Side-chain replacements in a minibinder against SarX

The target was SarX, a helix-turn-helix transcriptional regulator from Staphylococcus aureus, and the starting design was a helical minibinder of 92 residues.

Target sequence: MNTEKLETLLGFYKQYKALSEYIDKKYKLSLNDLAVLDLTMKHCKDEKVLMQSFLKTAMDELDLSRTKLLVSIRRLIEKERLSKVRSSKDERTIY

Starting design: MSEEEIQRELEEILREIKEVDLITANATEEERRKFAYTPEEALQIITQSIRRLLRFMKRHPGLPEVENLRFAFRYMLVNRIALELYIASLNN

The two are predicted to dock like this:
């Protein structure tokens, strides 16, 4: 790995870390949580989406494990950023 | 795909996402005026770069750089969200 590649990757890590700390401090959310929230807004805008289908899409598009994805969804519900109907078929985003 | 080809693609991606970061998240107001991209054009550009980066990470999951690339990926996803919100505010 050359020096230029390392500098670029280190630069993005520092920016990622700074942004992550800002969001955590202000909103008590991770960057993963924001990405999940954004995806739910895009999917729930048009129709109710089955949880299983959404989870597969989110894991693929966001490069997240199922465990991390479910943690993010739970945190978003707890903070009232999401709401859902208590059924296996429905997930809704609150803004 | 040879190791040389993989590293060449990585270098191209890193140059692209570095340039995209300049036009979306790290531009000063003066720099934004210089680049002459509309917010919608910037959104298309960052979206394309995000997709290219994701595909690269999925094709090369064993590559040592992938963990650092994942940080860049997350950072770019959030910057795109900010840009989407900005565009929405202009349309209101």
């Amino acid at each position: 790995m050359n020096t230029e590649k390392l500098e670029t990757l280190l630069g993005f890590y520092k920016q990622y870390k700074a942004l992550s700390e800002y969001i955590d401090k202000k909103y008590k959310l991770s960057l993963n949580d924001l990405a999940v929230l954004d995806l739910t807004m895009k999917h729930c805008k048009d129709e109710k989406v089955l949880m299983q289908s959404f989870l597969k899409t989110a894991m693929d598009e966001l490069d997240l494990s199922r465990t991390k994805l479910l943690v993010s969804i739970r945190r978003l519900i707890e903070k009232e950023r999401l709401s859902k109907v208590r059924s296996s078929k429905d997930e809704r985003t609150i803004y | 795909m040879s190791e040389e080809e993989i590293q060449r693609e990585l270098e191209e991606i890193l140059r692209e996402i570095k340039e995209v970061d300049l036009i979306t998240a790290n531009a000063t107001e003066e720099e934004r005026r210089k680049f002459a991209y509309t917010p919608e054009e910037a959104l298309q550009i960052i979206t394309q770069s995000i997709r290219r980066l994701l595909r690269f990470m999925k094709r090369h999951p064993g590559l040592p750089e992938v963990e650092n690339l994942r940080f860049a990926f997350r950072y770019m996803l959030v910057n795109r969200i900010a840009l989407e919100l900005y565009i929405a505010s202009l349309n209101n």

The design sat against the target mainly through helices 1 and 4. Helix 1 lay along target Lys5, Thr8, Leu9 and Phe12. Helix 4 ran from target Leu9 across Phe12, Tyr13 and Tyr16 toward Leu31, Leu34 and Lys42. Together with helix 3, it also met the target segment from Asp60 to Leu64. All structures and binding outcomes here were predicted by computer, and none was measured.

1. The first mutant carried Gln7→Glu + Phe71→Tyr. Gln7 had hydrogen-bonded to target Lys5, and Phe71 had rested against target Tyr13 and Tyr16. Computed binding went up, and both replacements were carried forward. Glu7 formed a salt bridge with Lys5, while Tyr71 kept the aromatic contacts. Pairing opposite charges plausibly helped, although the two effects could not be separated.

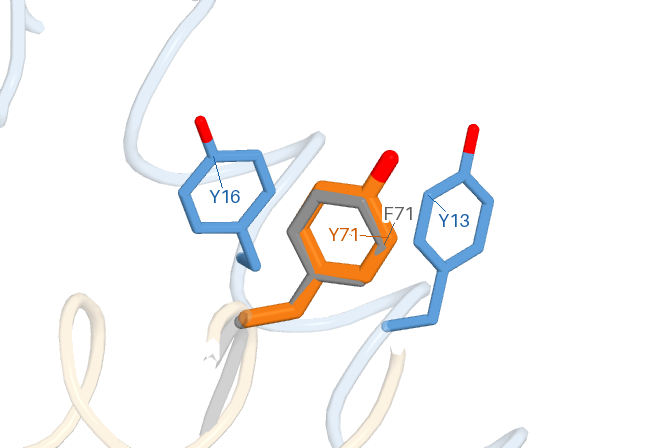
Phe71→Tyr beside target Tyr13 and Tyr16, with the old side chain gray, the new one orange and target residues blue. Here and below, any dashes link polar atoms that lie close in one sampled model; only those that persist from model to model count as bonds in the text.

2. Leu54→His altered a helix 3 residue that lay against target Glu61 and Asp63. The mutant scored below the best design so far and was set aside. His54 touched only Glu61, and binder Lys58 lost its hydrogen bond to the backbone of target Asp60. The more polar ring probably fitted this edge less well than leucine.

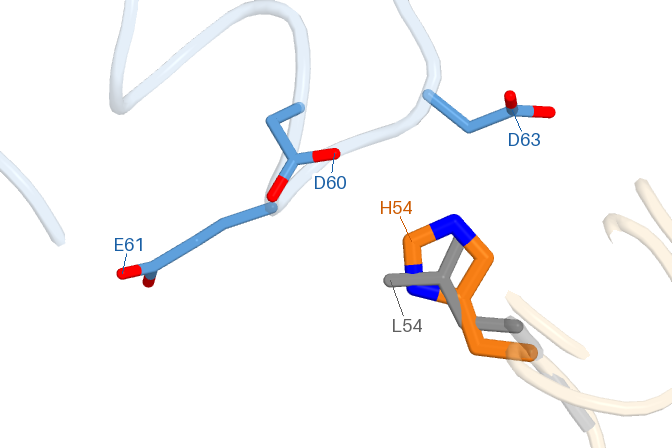
Leu54→His near target Asp60, Glu61 and Asp63.

3. Lys18→Leu changed a helix 1 residue that had only grazed target Thr8 and Phe12. Computed binding went down, so lysine stayed. Leu18 actually packed against both target residues, and the contacts did not explain the decline. Added hydrophobic contact was no guarantee of a better prediction.

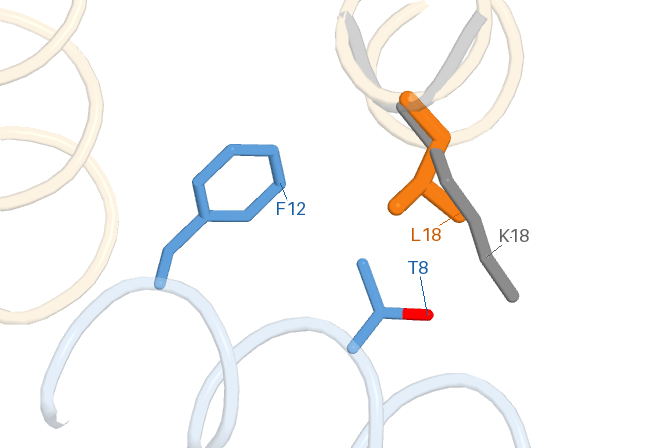
Lys18→Leu beside target Thr8 and Phe12.

4. Next came Lys58→Arg + Arg70→Tyr. Lys58 had held target Asp60 through packing, a salt bridge and a backbone hydrogen bond, while Arg70 had paired with target Asp63. This mutant scored far below the best design so far. Arg58 formed salt bridges with both aspartates, but Tyr70 merely brushed target Asn32, and binder Leu54 lost target Glu61. Removing the charge at position 70 may have been costly, though neither replacement was tested alone.

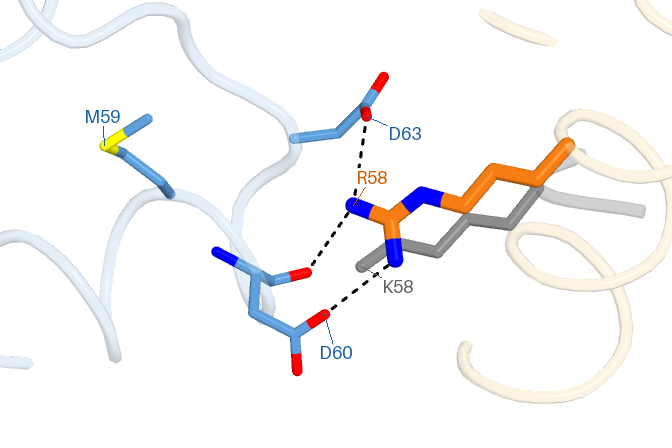
Lys58→Arg near target Met59, Asp60 and Asp63.

5. Leu54→Lys + Lys58→Glu + Ala72→Val changed the two helix 3 residues facing target Asp60, Glu61 and Asp63, along with an alanine lying against target Phe12. Computed binding fell sharply. Lys54 took over the bonds to Asp60, but Glu58 placed a negative charge beside that same aspartate, a likely source of repulsion. Val72 still touched Phe12, yet binder Leu14 and Glu65 lost contacts nearby, so its extra bulk may also have mattered.

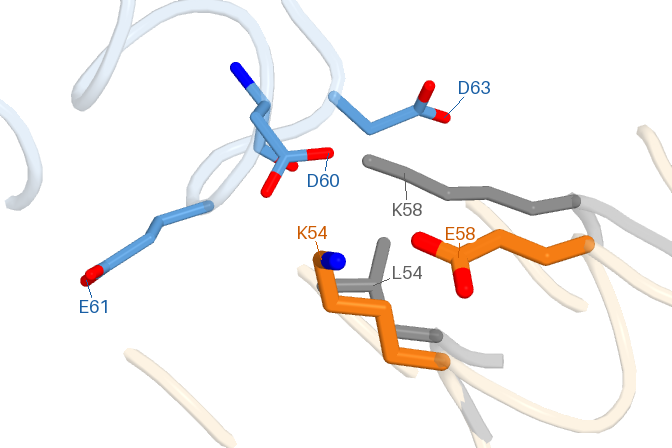
Leu54→Lys + Lys58→Glu beside target Asp60, Glu61 and Asp63.

6. In Leu14→Phe + Tyr75→Gly, the original leucine had touched target Lys5, Thr8 and Leu9, and the tyrosine had spread across target Phe12, Gln15, Tyr16 and Leu19. The result was a large drop in computed binding, and the binder could no longer be placed reliably. Glycine removes a side chain and tends to destabilize helices, while phenylalanine may have crowded helix 1. Either could have contributed.

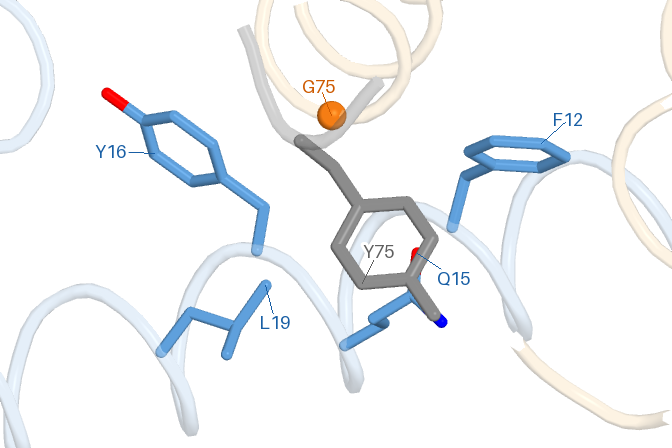
Tyr75→Gly with target Phe12, Gln15, Tyr16 and Leu19.

7. Leu69→Trp + Phe73→Asn + Tyr75→Met all lay in helix 4. Leu69 had contacted target Leu9, Phe73 had covered target Leu62, and Tyr75 had occupied the surface around target Phe12 and Tyr16. The mutant scored far below the best design so far and gave no dependable pose. Losing two aromatic rings while inserting a bulky one elsewhere probably disrupted the hydrophobic face.

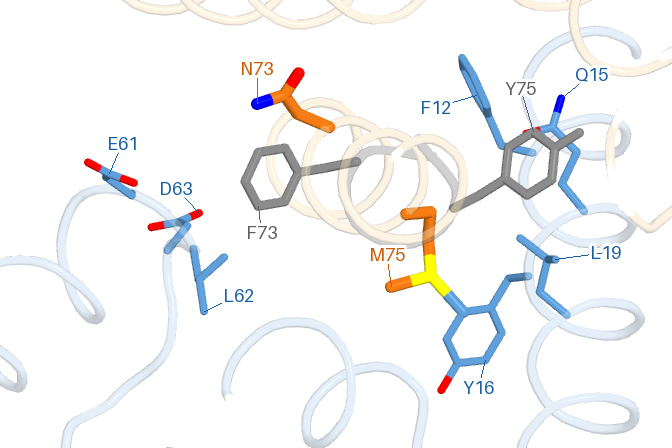
Tyr75→Met + Phe73→Asn with target Phe12, Gln15, Tyr16, Leu19 and Glu61 to Asp63.

8. Leu14→Ile + Glu67→Arg + Leu83→Val combined a residue touching target Lys5, Thr8 and Leu9 with two helix 4 residues lacking steady target contact. Computed binding rose, and all three replacements were kept. Ile14 lay against Lys5 and target Phe12, while Arg67 and Val83 still made no lasting contact. Binder Asn68 gained a hydrogen bond to the Leu9 backbone and binder Leu69 reached Phe12, although some other packing was lost. This suggested a favorable resettling that could not be assigned to one replacement.

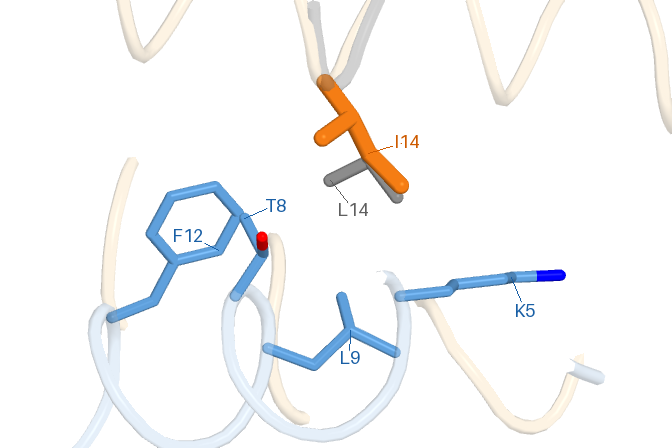
Leu14→Ile among target Lys5, Thr8, Leu9 and Phe12.

9. Leu85→Ala shortened a helix 4 side chain that had no steady contact with the target. The mutant scored above the best design so far and took its place. Ala85 did not engage the target either, but binder Asp21 and Asn26 both gained hydrogen bonds to target Gln15. The effect was presumably indirect, perhaps a small shift in how the binder's helices sat together.

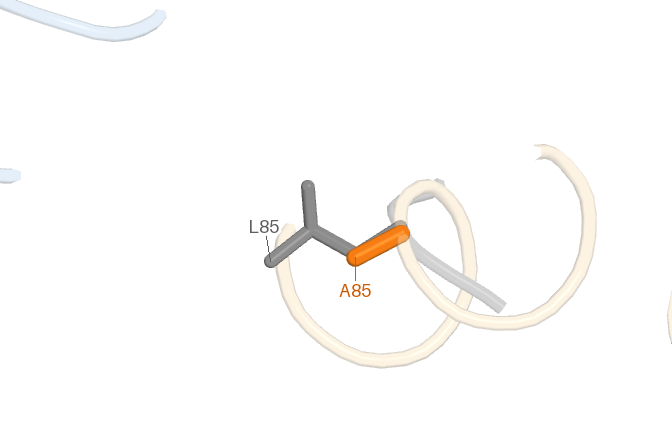
Leu85→Ala, with no target residue close enough to be drawn.

10. Lys58→Gln + Phe73→Ala + Tyr75→Ile altered the partners of target Asp60, Leu62 and the Phe12 region, where Tyr75 now also hydrogen-bonded to target Gln15. Computed binding went down steeply. Gln58 kept the backbone hydrogen bond but not the salt bridge, and Ala73 fell out of contact. Ile75 preserved the packing, yet both it and binder Asp21 lacked a bond to Gln15. These losses probably added up.

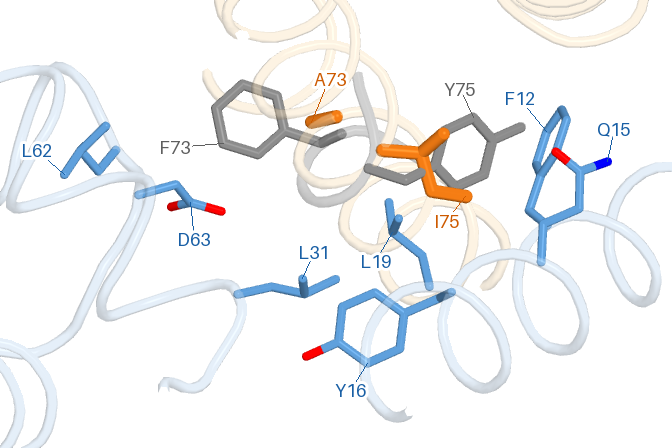
Tyr75→Ile + Phe73→Ala with target Phe12, Gln15, Tyr16, Leu19, Leu31, Leu62 and Asp63.

11. The next mutant was Tyr71→Leu + Arg80→Lys + Glu84→Ala. Tyr71 had rested on target Tyr13 and Tyr16, and Arg80 had sat near the like-charged target Lys42. Glu84 had paired with Lys42 while lying close to target Asp38. Computed binding dropped a long way, leaving the binder's position uncertain. Loss of the ring or the salt bridge could have been responsible.

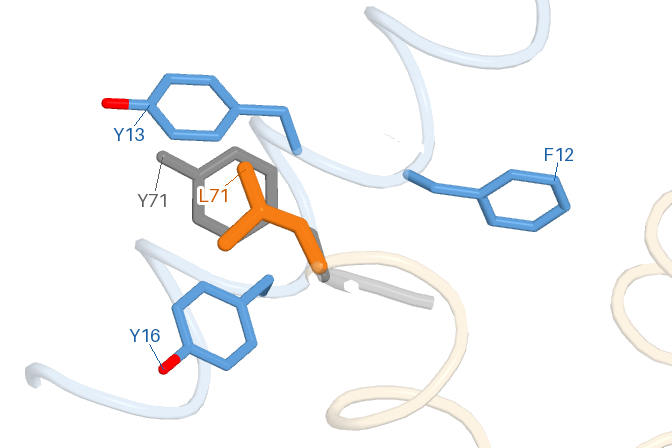
Tyr71→Leu beside target Phe12, Tyr13 and Tyr16.

12. Tyr71→Val changed only the ring lying against target Tyr13 and Tyr16. It scored far below the best design so far. Val71 still touched both tyrosines, but binder Asp21 lost its bond to target Gln15, and binder Glu65 lost its packing on target Lys5 and Leu9. A small branched side chain apparently could not supply the broad surface of phenylalanine or tyrosine, a reading consistent with the leucine mutant.

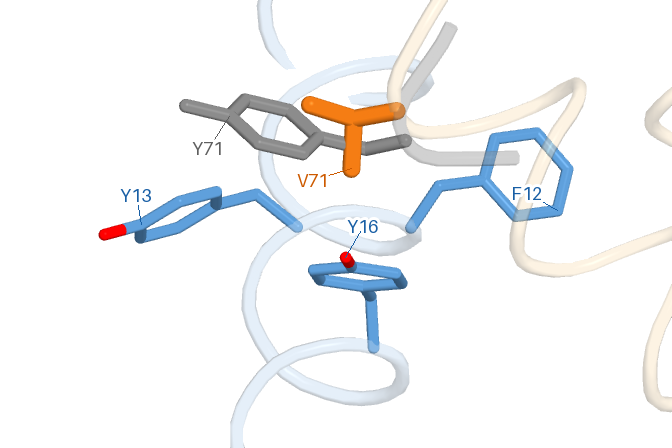
Tyr71→Val beside target Phe12, Tyr13 and Tyr16.

13. Lys58→Pro + Ala72→Arg replaced the lysine bonded to target Asp60 and the alanine against target Phe12. Computed binding declined greatly, and no reliable arrangement emerged. Proline lacks the charge and can distort a helix, while arginine probably needed more room than position 72 offered.

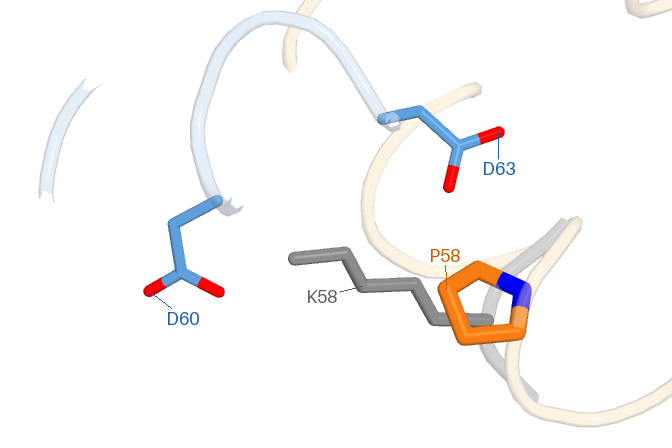
Lys58→Pro near target Asp60 and Asp63, with the mutant laid onto the earlier design's pose.

14. Glu65→Ile changed a helix 4 residue that lay against target Met1, Lys5 and Leu9 and formed a salt bridge with Lys5. This single replacement sent computed binding far down. Ile65 retained only Leu9. Binder Asn68 lost its bond to the Leu9 backbone, Leu69 left target Phe12, and Asp21 lost its bond to target Gln15. The glutamate's reach and charge seemed to steady this end of the interface.

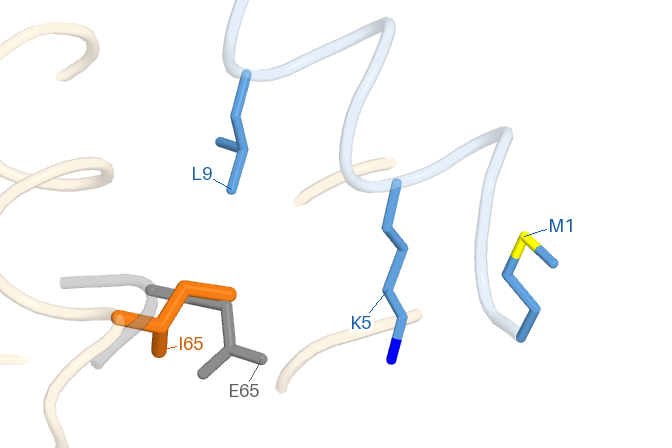
Glu65→Ile beside target Met1, Lys5 and Leu9.

15. Ile14→Val + Arg74→Ala shortened two side chains. Ile14 by then lay against target Thr8 and Leu9. Arg74 had packed on target Tyr16 and Leu64 and hydrogen-bonded to target Asn32 and the backbone of Leu62 and Asp63. The mutant scored far below the best design so far, without a trustworthy pose. Removing the arginine's network was the likelier cause, though this was not isolated.

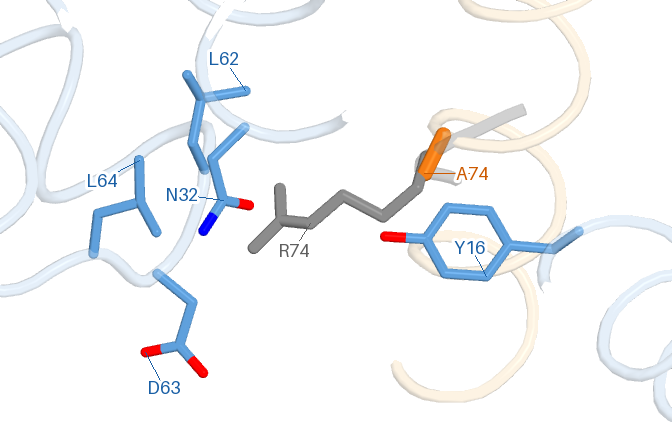
Arg74→Ala with target Tyr16, Asn32, Leu62, Asp63 and Leu64.

16. Glu7→Phe + Lys58→Arg + Phe73→Tyr changed the residues meeting target Lys5, Asp60 and Leu62, respectively. Computed binding fell heavily, and the binder's placement was again unresolved. Phenylalanine could not form the salt bridge to Lys5, and a hydroxyl may have been awkward near Leu62. The role of Arg58 remained unclear.

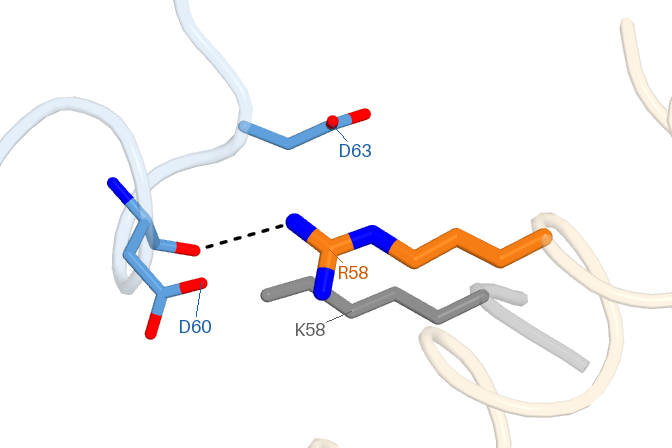
Lys58→Arg near target Asp60 and Asp63.

The best design overall was mutant 9, carrying Gln7→Glu + Leu14→Ile + Glu67→Arg + Phe71→Tyr + Leu83→Val + Leu85→Ala. It scored far above the starting design, and its interface was predicted with confidence.

Final design: MSEEEIERELEEIIREIKEVDLITANATEEERRKFAYTPEEALQIITQSIRRLLRFMKRHPGLPEVRNLRYAFRYMLVNRIAVEAYIASLNN

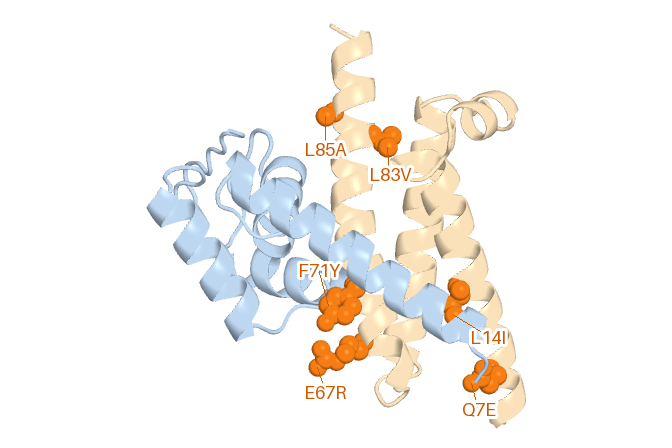
The final complex, with the target pale blue, the binder pale orange and side chains that differ from the start as orange spheres.

The predictions favored a binder that covered the target's Phe12, Tyr13 and Tyr16 with an aromatic residue at position 71, supported by Tyr75 and a small Ala72. Medium-sized aliphatic residues suited binder positions 14, 54 and 69, with Phe73 against target Leu62. Around this core, they favored complementary polar groups: Glu7 and Glu65 at target Lys5, Lys58 and Arg70 at target Asp60 and Asp63, and Arg74 reaching target Asn32 and the nearby loop backbone. Away from the interface, alanine was preferred to leucine at position 85.

The clearest replacements to avoid, each tested alone, were valine at 71 and isoleucine at 65, followed by histidine at 54 and leucine at 18. Evidence from combined replacements was less certain, but it argued against removing Arg74 or Tyr75, enlarging Ala72, or setting a negative charge beside the target's acidic segment.